# Fitting a nanobody to the active-site face of a mycobacterial thioredoxin

The site on this thioredoxin from Mycobacteriaceae posed an awkward chemical problem. Built mostly from loops, it placed a tryptophan and other nonpolar groups beside charged side chains and backbone amides. A binder had to cover the nonpolar surface while replacing the hydrogen bonds that nearby polar groups would otherwise make with water.

Target sequence: MTTQDITAERFNETIINNEIVLVDFWASWCGPCRAFAPTFAASSEKHPDVVHAKVDTEAEQQLAAAADIRSIPTLMAFKKGKLVFNQAGALPPAALEELVQKVKEFDIDAAMAEQENGQPE

Starting nanobody (VHH): QVQLVETGGGLVQAGGSLRLSCAASGNISNIDTMGWFRQAPGKQRELVAAIYSNGSTQYADSVKGRFTISRDNTKGSVYLQMNSLKPEDTAVYYCAALKRRSGGGEEYYWGRGTQVTVSS

Predicted complex (target, then binder):
């Protein structure tokens, strides 16, 4: 699976309908964003079971504002619809690979069950 | 924290010229890239031209050969010389800048925009 360019209209369904989604918020005039793009693309080839989504912050200004994107690139990771990673700045290839492995290994169901049991009603 | 203020917009006949200016103020250190975007009514904002700290430039295909971006790094100013203007160039023109963060990535800043109207 290669990277996907997604719009604001498809953002929520992409997050909800896929177990793991990485999102690269970027812009074409951003030097560090362009330098990160090959690393993100290589990860998408290595991990076809992980959606690698790209959001162009200049085309999707309202989505970027709603996601509180104040710097680019910003990398987010979602598992089962929940935000589990949010960091401004690019990652080196080894760090991105480590992130993917940690997200795959993270037991989001157990974490969500503990939150529900710990909350008074 | 960077403030960007555009000047030089206005009404011009097709074939004419305008020069847009953008002044940056505040903490202007570490600005890697400055540029101009435009947005016509009912359209998405698009990059017109960008200029990097090393002097390299990027232009939209629709403006190549007609527009020239330049930069004065000491003043934190960026300029857009617009020649051979067409009615299709009518838009609000926004100055923008990308500034390096110490924690990684680049923060972007936007001006309020200046109207350019090209009459036929």
């Amino acid at each position: 699976m290669t990277t996907q360019d997604i719009t604001a209209e498809r953002f929520n369904e992409t997050i909800i309908n896929n177990e793991i989604v990485l999102v690269d918020f970027w812009a074409s005039w951003c030097g560090p964003c362009r330098a990160f793009a090959p690393t993100f693309a290589a990860s998408s080839e290595k991990h076809p079971d992980v959606v690698h989504a790209k959001v162009d912050t200049e085309a999707e200004q309202q989505l970027a504002a709603a996601a509180d994107i104040r710097s680019i690139p910003t990398l987010m990771a979602f598992k089962k619809g929940k935000l589990v990673f949010n960091q401004a700045g690019a990652l080196p290839p080894a760090a991105l690979e480590e992130l993917v492995q940690k997200v795959k290994e993270f037991d989001i169901d157990a974490a969500m069950a503990e939150q529900e049991n710990g909350q008074p009603e | 924290q960077v403030q960007l203020v555009e000047t030089g917009g206005g009404l011009v006949q097709a074939g004419g010229s305008l020069r847009l200016s953008c002044a940056a103020s505040g903490n202007i250190s570490n600005i890697d890239t400055m540029g101009w975007f435009r947005q016509a009514p009912g359209k998405q904002r698009e990059l017109v031209a960008a200029i990097y700290s090393n002097g390299s430039t990027q232009y939209a295909d629709s403006v190549k050969g007609r527009f020239t971006i330049s930069r004065d790094n000491t003043k934190g100013s960026v300029y857009l010389q617009m020649n051979s203007l067409k009615p299709e160039d009518t838009a609000v023109y926004y100055c923008a800048a990308l500034k390096r963060r110490s924690g990684g990535g680049e923060e972007y800043y936007w001006g309020r925009g200046t109207q350019v109207t090209v009459s036929s």

All structures and outcomes here were computed, with no experimental affinity data behind them. Residues are numbered sequentially along each chain, not by an antibody scheme.

In the starting model, the nanobody surrounded target Trp29 with Thr33 from CDR1, Ala50 from CDR2, Ala96, Leu98 and Tyr108 from CDR3, and the framework residues Phe37 and Leu47. Each candidate was made from the best design so far, called the parent sequence, and compared with it.

## Candidate 1: Ala96Phe + Glu107Asp

Binding with Ala96Phe + Glu107Asp was predicted to worsen sharply. In CDR3, Ala96 had packed against target Trp29, while Glu107 only grazed target Arg70 and Ser71. The candidate could not be placed reliably on the target, so there were no new contacts to inspect. A phenyl ring may have crowded a space suited to a methyl group, although the substitutions were not tested separately. Both were discarded.

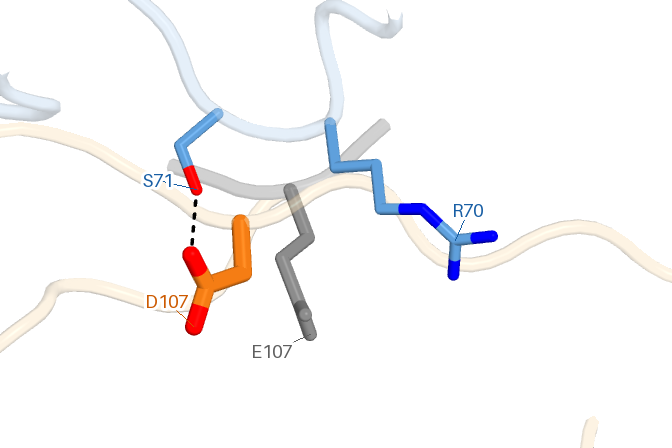
Glu107Asp near target Arg70 and Ser71, with the old side chain gray, the new one orange and target residues blue. Here and below, any dashes link polar atoms that lie close in one sampled model; only those that persist from model to model count as bonds in the text.

## Candidate 2: Tyr108Arg

After Tyr108Arg, the binder was predicted to show a large gain in affinity over the parent sequence. The CDR3 tyrosine had packed against target Trp29 and Ile72. Arginine kept that packing and added a hydrogen bond to target Thr57 and a salt bridge with target Glu58. Elsewhere, binder Gly104 gained a backbone hydrogen bond to target Ser71, and binder Arg45 stopped packing against target Gln61.

Arginine carries a charged hydrogen-bond donor on a long, flexible stem, which probably let it cross the nonpolar surface and reach the acidic rim. This candidate became the parent sequence.

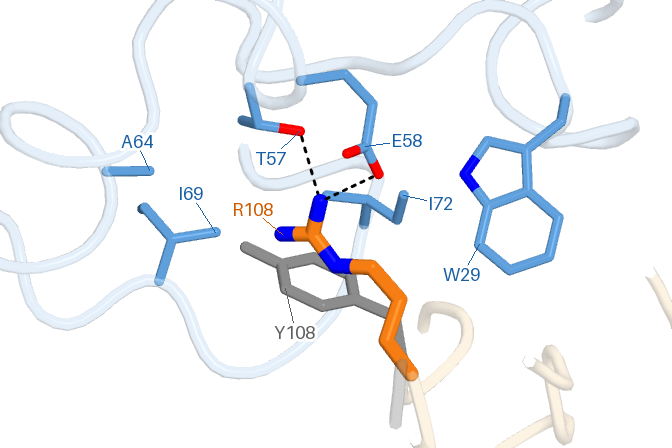
Tyr108Arg among target Trp29, Thr57, Glu58 and Ile72.

## Candidate 3: Thr33Ser + Asn54Asp

The Thr33Ser + Asn54Asp change was predicted to help binding. In CDR1, Thr33 had packed against target Trp29, whereas serine hydrogen-bonded to that residue's backbone. Position 54, in CDR2, made no lasting contact before or after. Binder Gln44 and Tyr52 gained hydrogen bonds to the backbones of target Glu58 and Ser28, respectively, and binder Ala50 packed against the tryptophan as Arg108 came off it.

Removing threonine's methyl group may have freed the hydroxyl to find a better orientation, but the gain could be credited only to the pair. Both substitutions were carried forward.

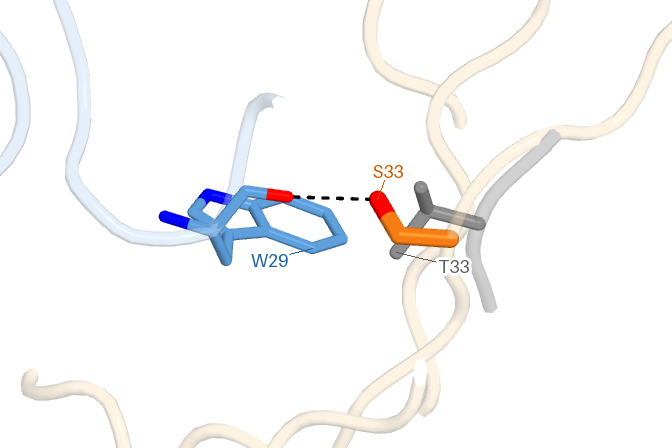
Thr33Ser beside target Trp29.

## Candidate 4: Gly104Leu

Binding with Gly104Leu was predicted to worsen. This CDR3 position kept its backbone hydrogen bond to target Ser71, and the new side chain found no steady partner. Binder Ser33 and Glu107 gained packing against target Trp29 and Ser71, respectively, while binder Gln44 lost its bond to the target Glu58 backbone. These shifts did not clearly explain the loss. Glycine can adopt backbone angles that strain leucine, and the loop may have needed that freedom. Gly104 stayed.

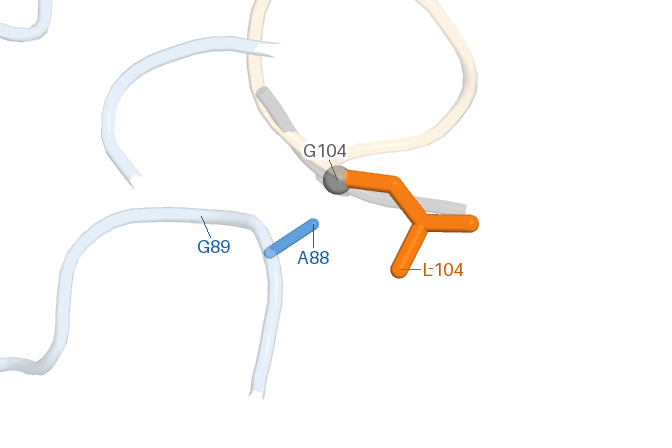
Gly104Leu near target Ala88 and Gly89.

## Candidate 5: Arg108Val

After Arg108Val, the binder was predicted to lose affinity relative to the parent sequence. Valine packed against target Trp29 but could not reproduce arginine's bonds to target Thr57 and Glu58. The backbone bond from binder Gly104 to target Ser71 also disappeared. Binder Arg45 took up a salt bridge with target Glu58, evidently without making good the loss, and Arg108 was retained.

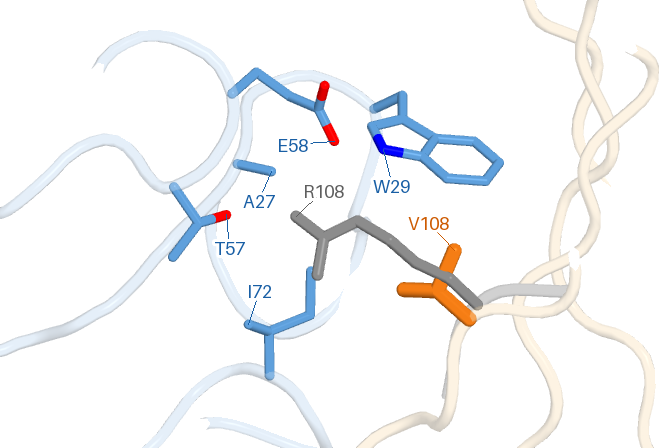
Arg108Val with target Trp29, Thr57, Glu58 and Ile72.

## Candidate 6: Gln58Glu + Arg101Ser

The Gln58Glu + Arg101Ser change was predicted to hurt binding. The binder's Gln58, in CDR2, had packed against and hydrogen-bonded to target Ser28; glutamate instead formed a salt bridge with target Arg34. In CDR3, Arg101 had hydrogen-bonded to target Ser71, but the shorter serine held no steady contact. Binder Ala50 also came off target Trp29, while binder Arg108 packed against target Ile72.

An exposed salt bridge often earns little, because both charges give up favorable hydration to form it. Either substitution could have caused the loss, and neither was kept.

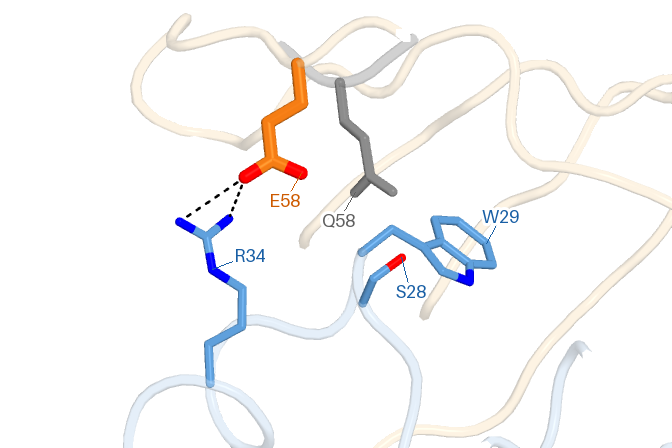
Binder Gln58Glu beside target Ser28, Trp29 and Arg34.

## Candidate 7: Ala50Val + Tyr52Asn

Binding with Ala50Val + Tyr52Asn was predicted to worsen. Both positions lay in CDR2, and valine packed against target Trp29 as alanine had. Tyr52 had packed against target Trp29, Gly31 and Arg34, with hydrogen bonds to Arg34 and the Ser28 backbone. Asparagine merely brushed Trp29 and Arg34. Binder Gln58 also lost its packing against target Ser28, though binder Arg108 gained packing against target Trp29 and Ile72.

Losing the ring's reach seemed the likelier cause, but crowding by valine could not be excluded. The parent sequence stood.

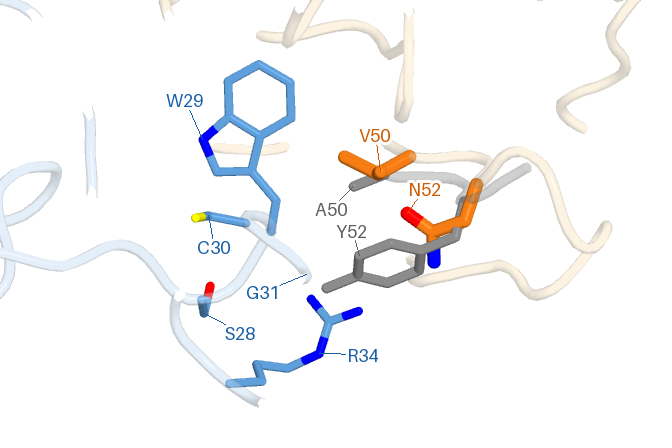
Ala50Val + Tyr52Asn alongside target Ser28, Trp29, Gly31 and Arg34.

## Candidate 8: Asp32Ile + Arg108Leu

After Asp32Ile + Arg108Leu, the binder was predicted to show a large loss in affinity. Asp32, in CDR1, had only skimmed target Gly31 and Pro32, and isoleucine made no lasting contact. Leu108 packed against target Trp29 and made a backbone-to-backbone hydrogen bond with target Arg70, but the bonds to target Thr57 and Glu58 were gone. Binder Ser33 and Gln44 also lost their hydrogen bonds to the target backbone, suggesting a wider loosening of the interface. The pair was dropped.

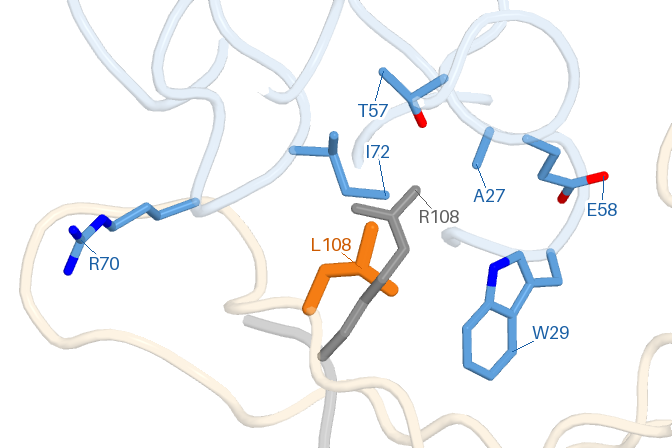
Arg108Leu with target Trp29, Thr57, Glu58 and Arg70.

## Candidate 9: Arg108Leu

The Arg108Leu change alone was predicted to hurt binding severely. Leucine again traded the polar bonds to target Thr57 and Glu58 for packing against target Trp29. Binder Gln44, Gln58 and Gly104 lost contacts with target Glu58, Ser28 and Ser71, respectively.

This substitution was thus sufficient for a large predicted loss without Asp32Ile. Tyrosine, valine and leucine at position 108 all touched the tryptophan and all fared worse than arginine, which pointed to its polar tip as the valuable part. Arg108 stayed.

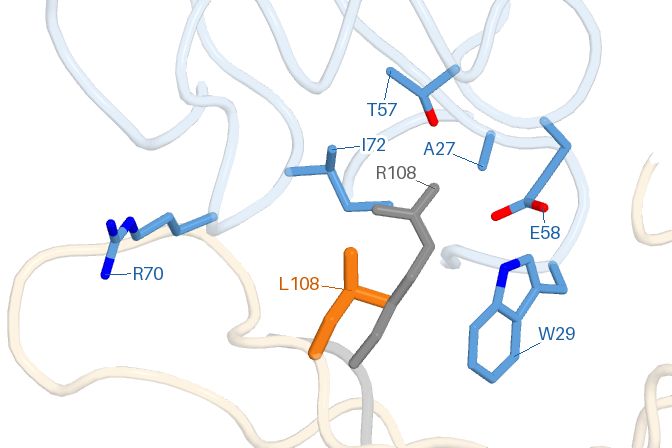
Arg108Leu among target Trp29, Thr57, Glu58 and Ile72.

## Candidate 10: Ser33Gly + Tyr52Phe

Binding with Ser33Gly + Tyr52Phe was predicted to worsen sharply. Each substitution removed a hydroxyl group. Gly33 lost the hydrogen bond to the target Trp29 backbone and hardly reached that residue. Phe52 still packed against the tryptophan but gave up tyrosine's contacts with target Ser28, Gly31 and Arg34. Binder Gln44 and Gln58 lost hydrogen bonds, and binder Leu98 came off target Ile72, although binder Arg45 gained a salt bridge with target Glu58.

The hydroxyls may have helped hold the binder in register along this target loop, though their separate contributions were unknown. Both were retained.

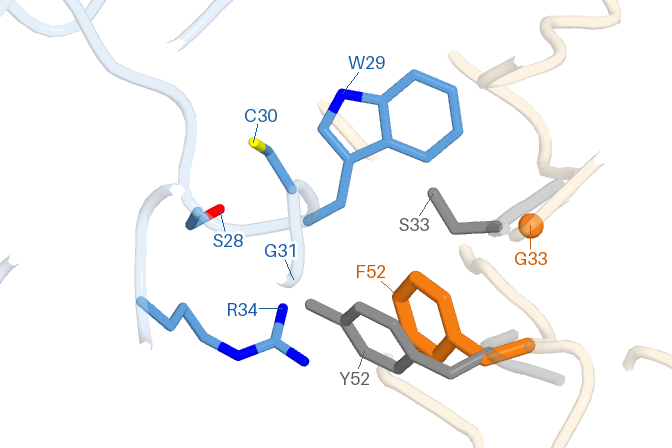
Ser33Gly + Tyr52Phe beside target Ser28, Trp29, Gly31 and Arg34.

## Candidate 11: Gln58Leu

After Gln58Leu, the binder was predicted to gain affinity over the parent sequence. Leucine gave up glutamine's hydrogen bond to target Ser28 but kept the packing there and extended it to target Trp29. Binder Ser33 also gained packing against the tryptophan.

Burying more of the indole ring was probably worth more than a hydrogen bond that water could replace. That reading also fitted the earlier glutamate at this position, which had not packed against the ring. This candidate became the parent sequence.

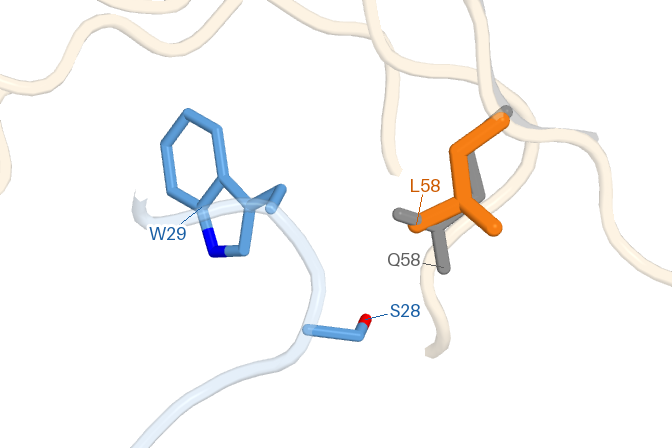
Binder Gln58Leu against target Ser28 and Trp29.

## Candidate 12: Glu106Tyr

The Glu106Tyr change was predicted to be roughly neutral for binding. Both residues at this CDR3 position packed against target Pro32 and made a backbone-to-backbone hydrogen bond with target Ile72. Such a bond needs no particular side chain, which may explain the tolerance. Added packing from binder Asp32 to target Pro32, and from binder Leu47 and Arg108 to target Trp29, brought no clear benefit. Glu106 stayed.

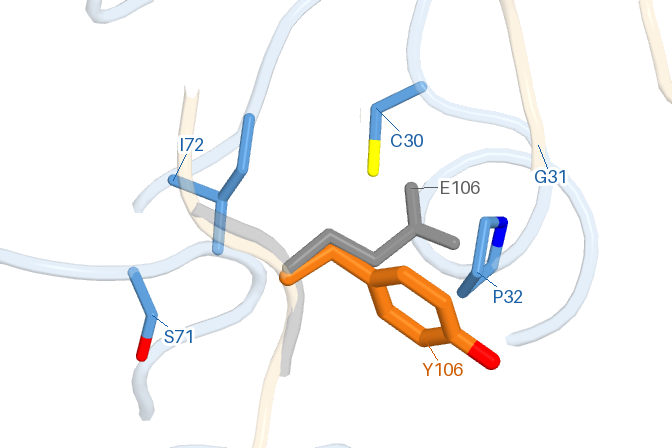
Glu106Tyr near target Pro32, Ser71 and Ile72.

## Candidate 13: Glu107Gln

Binding with Glu107Gln was predicted to hold about steady. Like glutamate, glutamine only grazed target Arg70 and Ser71, and nothing else shifted. The negative charge apparently contributed little despite the nearby arginine. The parent sequence was unchanged.

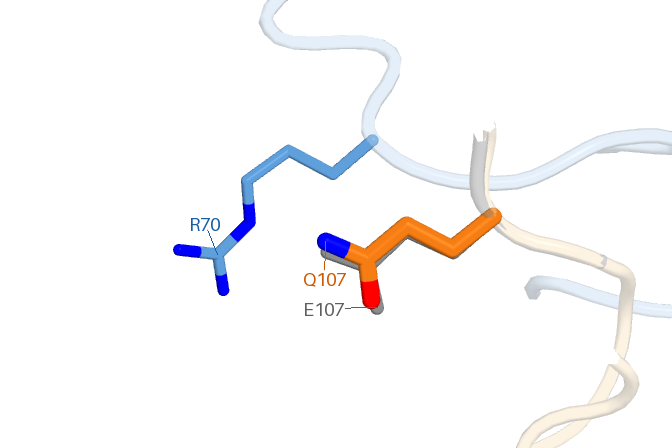
Glu107Gln near target Arg70.

## Candidate 14: Tyr52Trp + Leu98Ile

After Tyr52Trp + Leu98Ile, the binder was predicted to suffer a large loss in affinity. Tyr52 had fitted along target Ser28, Trp29, Gly31 and Arg34, while Leu98 in CDR3 had packed against target Trp29, Cys30 and Ile72. No trustworthy bound arrangement emerged for the candidate. A larger ring, or a branch moved closer to the backbone, could each have disturbed a close fit, but there were no contacts to distinguish these explanations. Neither substitution was kept.

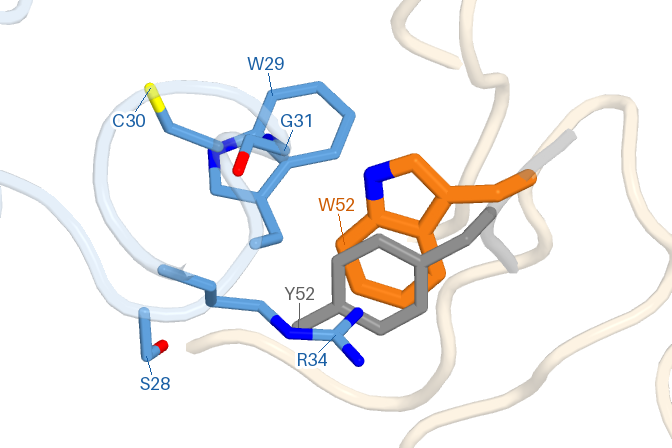
Tyr52Trp beside target Ser28, Trp29, Gly31 and Arg34.

## Candidate 15: Tyr52Arg + Ala97Leu

The Tyr52Arg + Ala97Leu change was predicted to hurt binding. Arg52 kept the hydrogen bond to the target Ser28 backbone and the packing against target Arg34, but it left target Trp29 and Gly31 and brought like charges close together. Position 97, in CDR3, only brushed the tryptophan either way. Binder Asp32 gained a hydrogen bond to the target Gly31 backbone. Repulsion and lost packing were plausible causes, though leucine's share was unknown, and the pair was dropped.

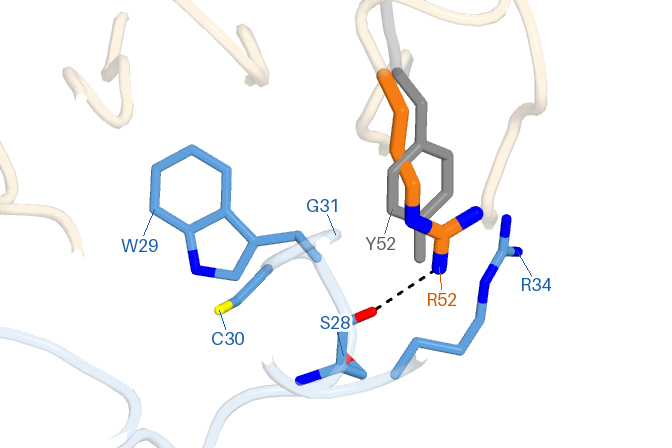
Tyr52Arg with target Ser28, Trp29, Gly31 and Arg34.

## Candidate 16: Ala97Thr

Binding with Ala97Thr was predicted to stay about the same. Threonine, like alanine, made only glancing contact with target Trp29, although binder Arg108 regained packing there. The side chain at position 97 probably contributed little to the interface, and Ala97 stayed.

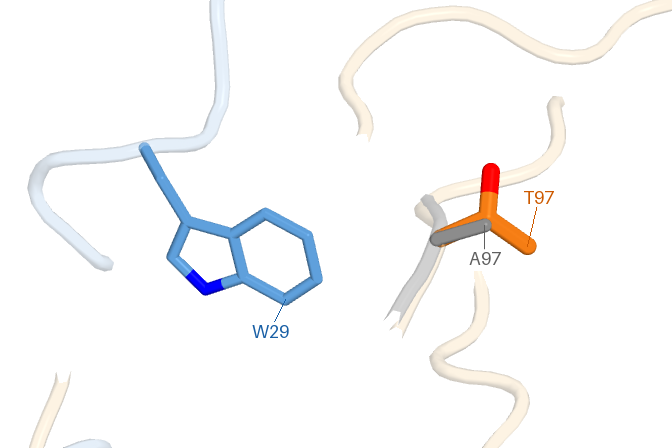
Ala97Thr near target Trp29.

## The resulting design

Candidate 11 was the best overall, carrying Thr33Ser + Asn54Asp + Gln58Leu + Tyr108Arg. Its interface was modelled with confidence, and its predicted binding was far better than that of the starting nanobody.

Final sequence: QVQLVETGGGLVQAGGSLRLSCAASGNISNIDSMGWFRQAPGKQRELVAAIYSDGSTLYADSVKGRFTISRDNTKGSVYLQMNSLKPEDTAVYYCAALKRRSGGGEERYWGRGTQVTVSS

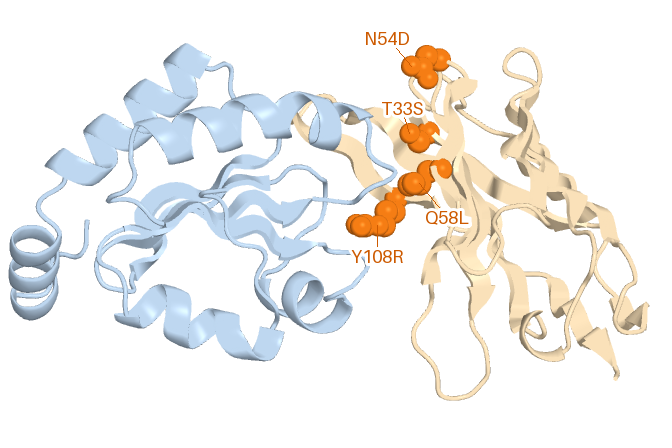
The whole final complex, with the target pale blue, the binder pale orange and the side chains that differ from the start as orange spheres.

## What this target wanted from a binder

The predictions favored a close-fitting pocket around target Trp29, lined by binder Phe37, Ala50, Leu58, Ala96 and Leu98. A nonpolar side chain suited binder position 58. Candidates that enlarged positions 50 or 96, or reshaped 98, fared worse, though each also carried another substitution.

Around that pocket, the models favored specific polar partners. The best supported was binder Arg108, long and positive enough to reach target Thr57 and Glu58. Binder Ser33 offered a small hydroxyl to the target Trp29 backbone, and binder Tyr52 combined ring packing with a hydrogen bond to the target Ser28 backbone. Every candidate that replaced either was predicted to bind less well, always as part of a pair. Binder Gln44 bonded to the backbone of target Glu58 and Ala59, while the CDR3 backbone at Gly104 and Glu106 held target Ser71 and Ile72.

The substitutions tried singly at binder positions 97, 106 and 107 were tolerated without benefit. The predictions argued against aliphatic residues at 108, leucine in place of glycine at 104 and, more tentatively, a positive charge at 52 facing target Arg34. Overall, they favored covering the tryptophan while keeping the hydrogen bonds and salt bridge that appeared to position the binder around it.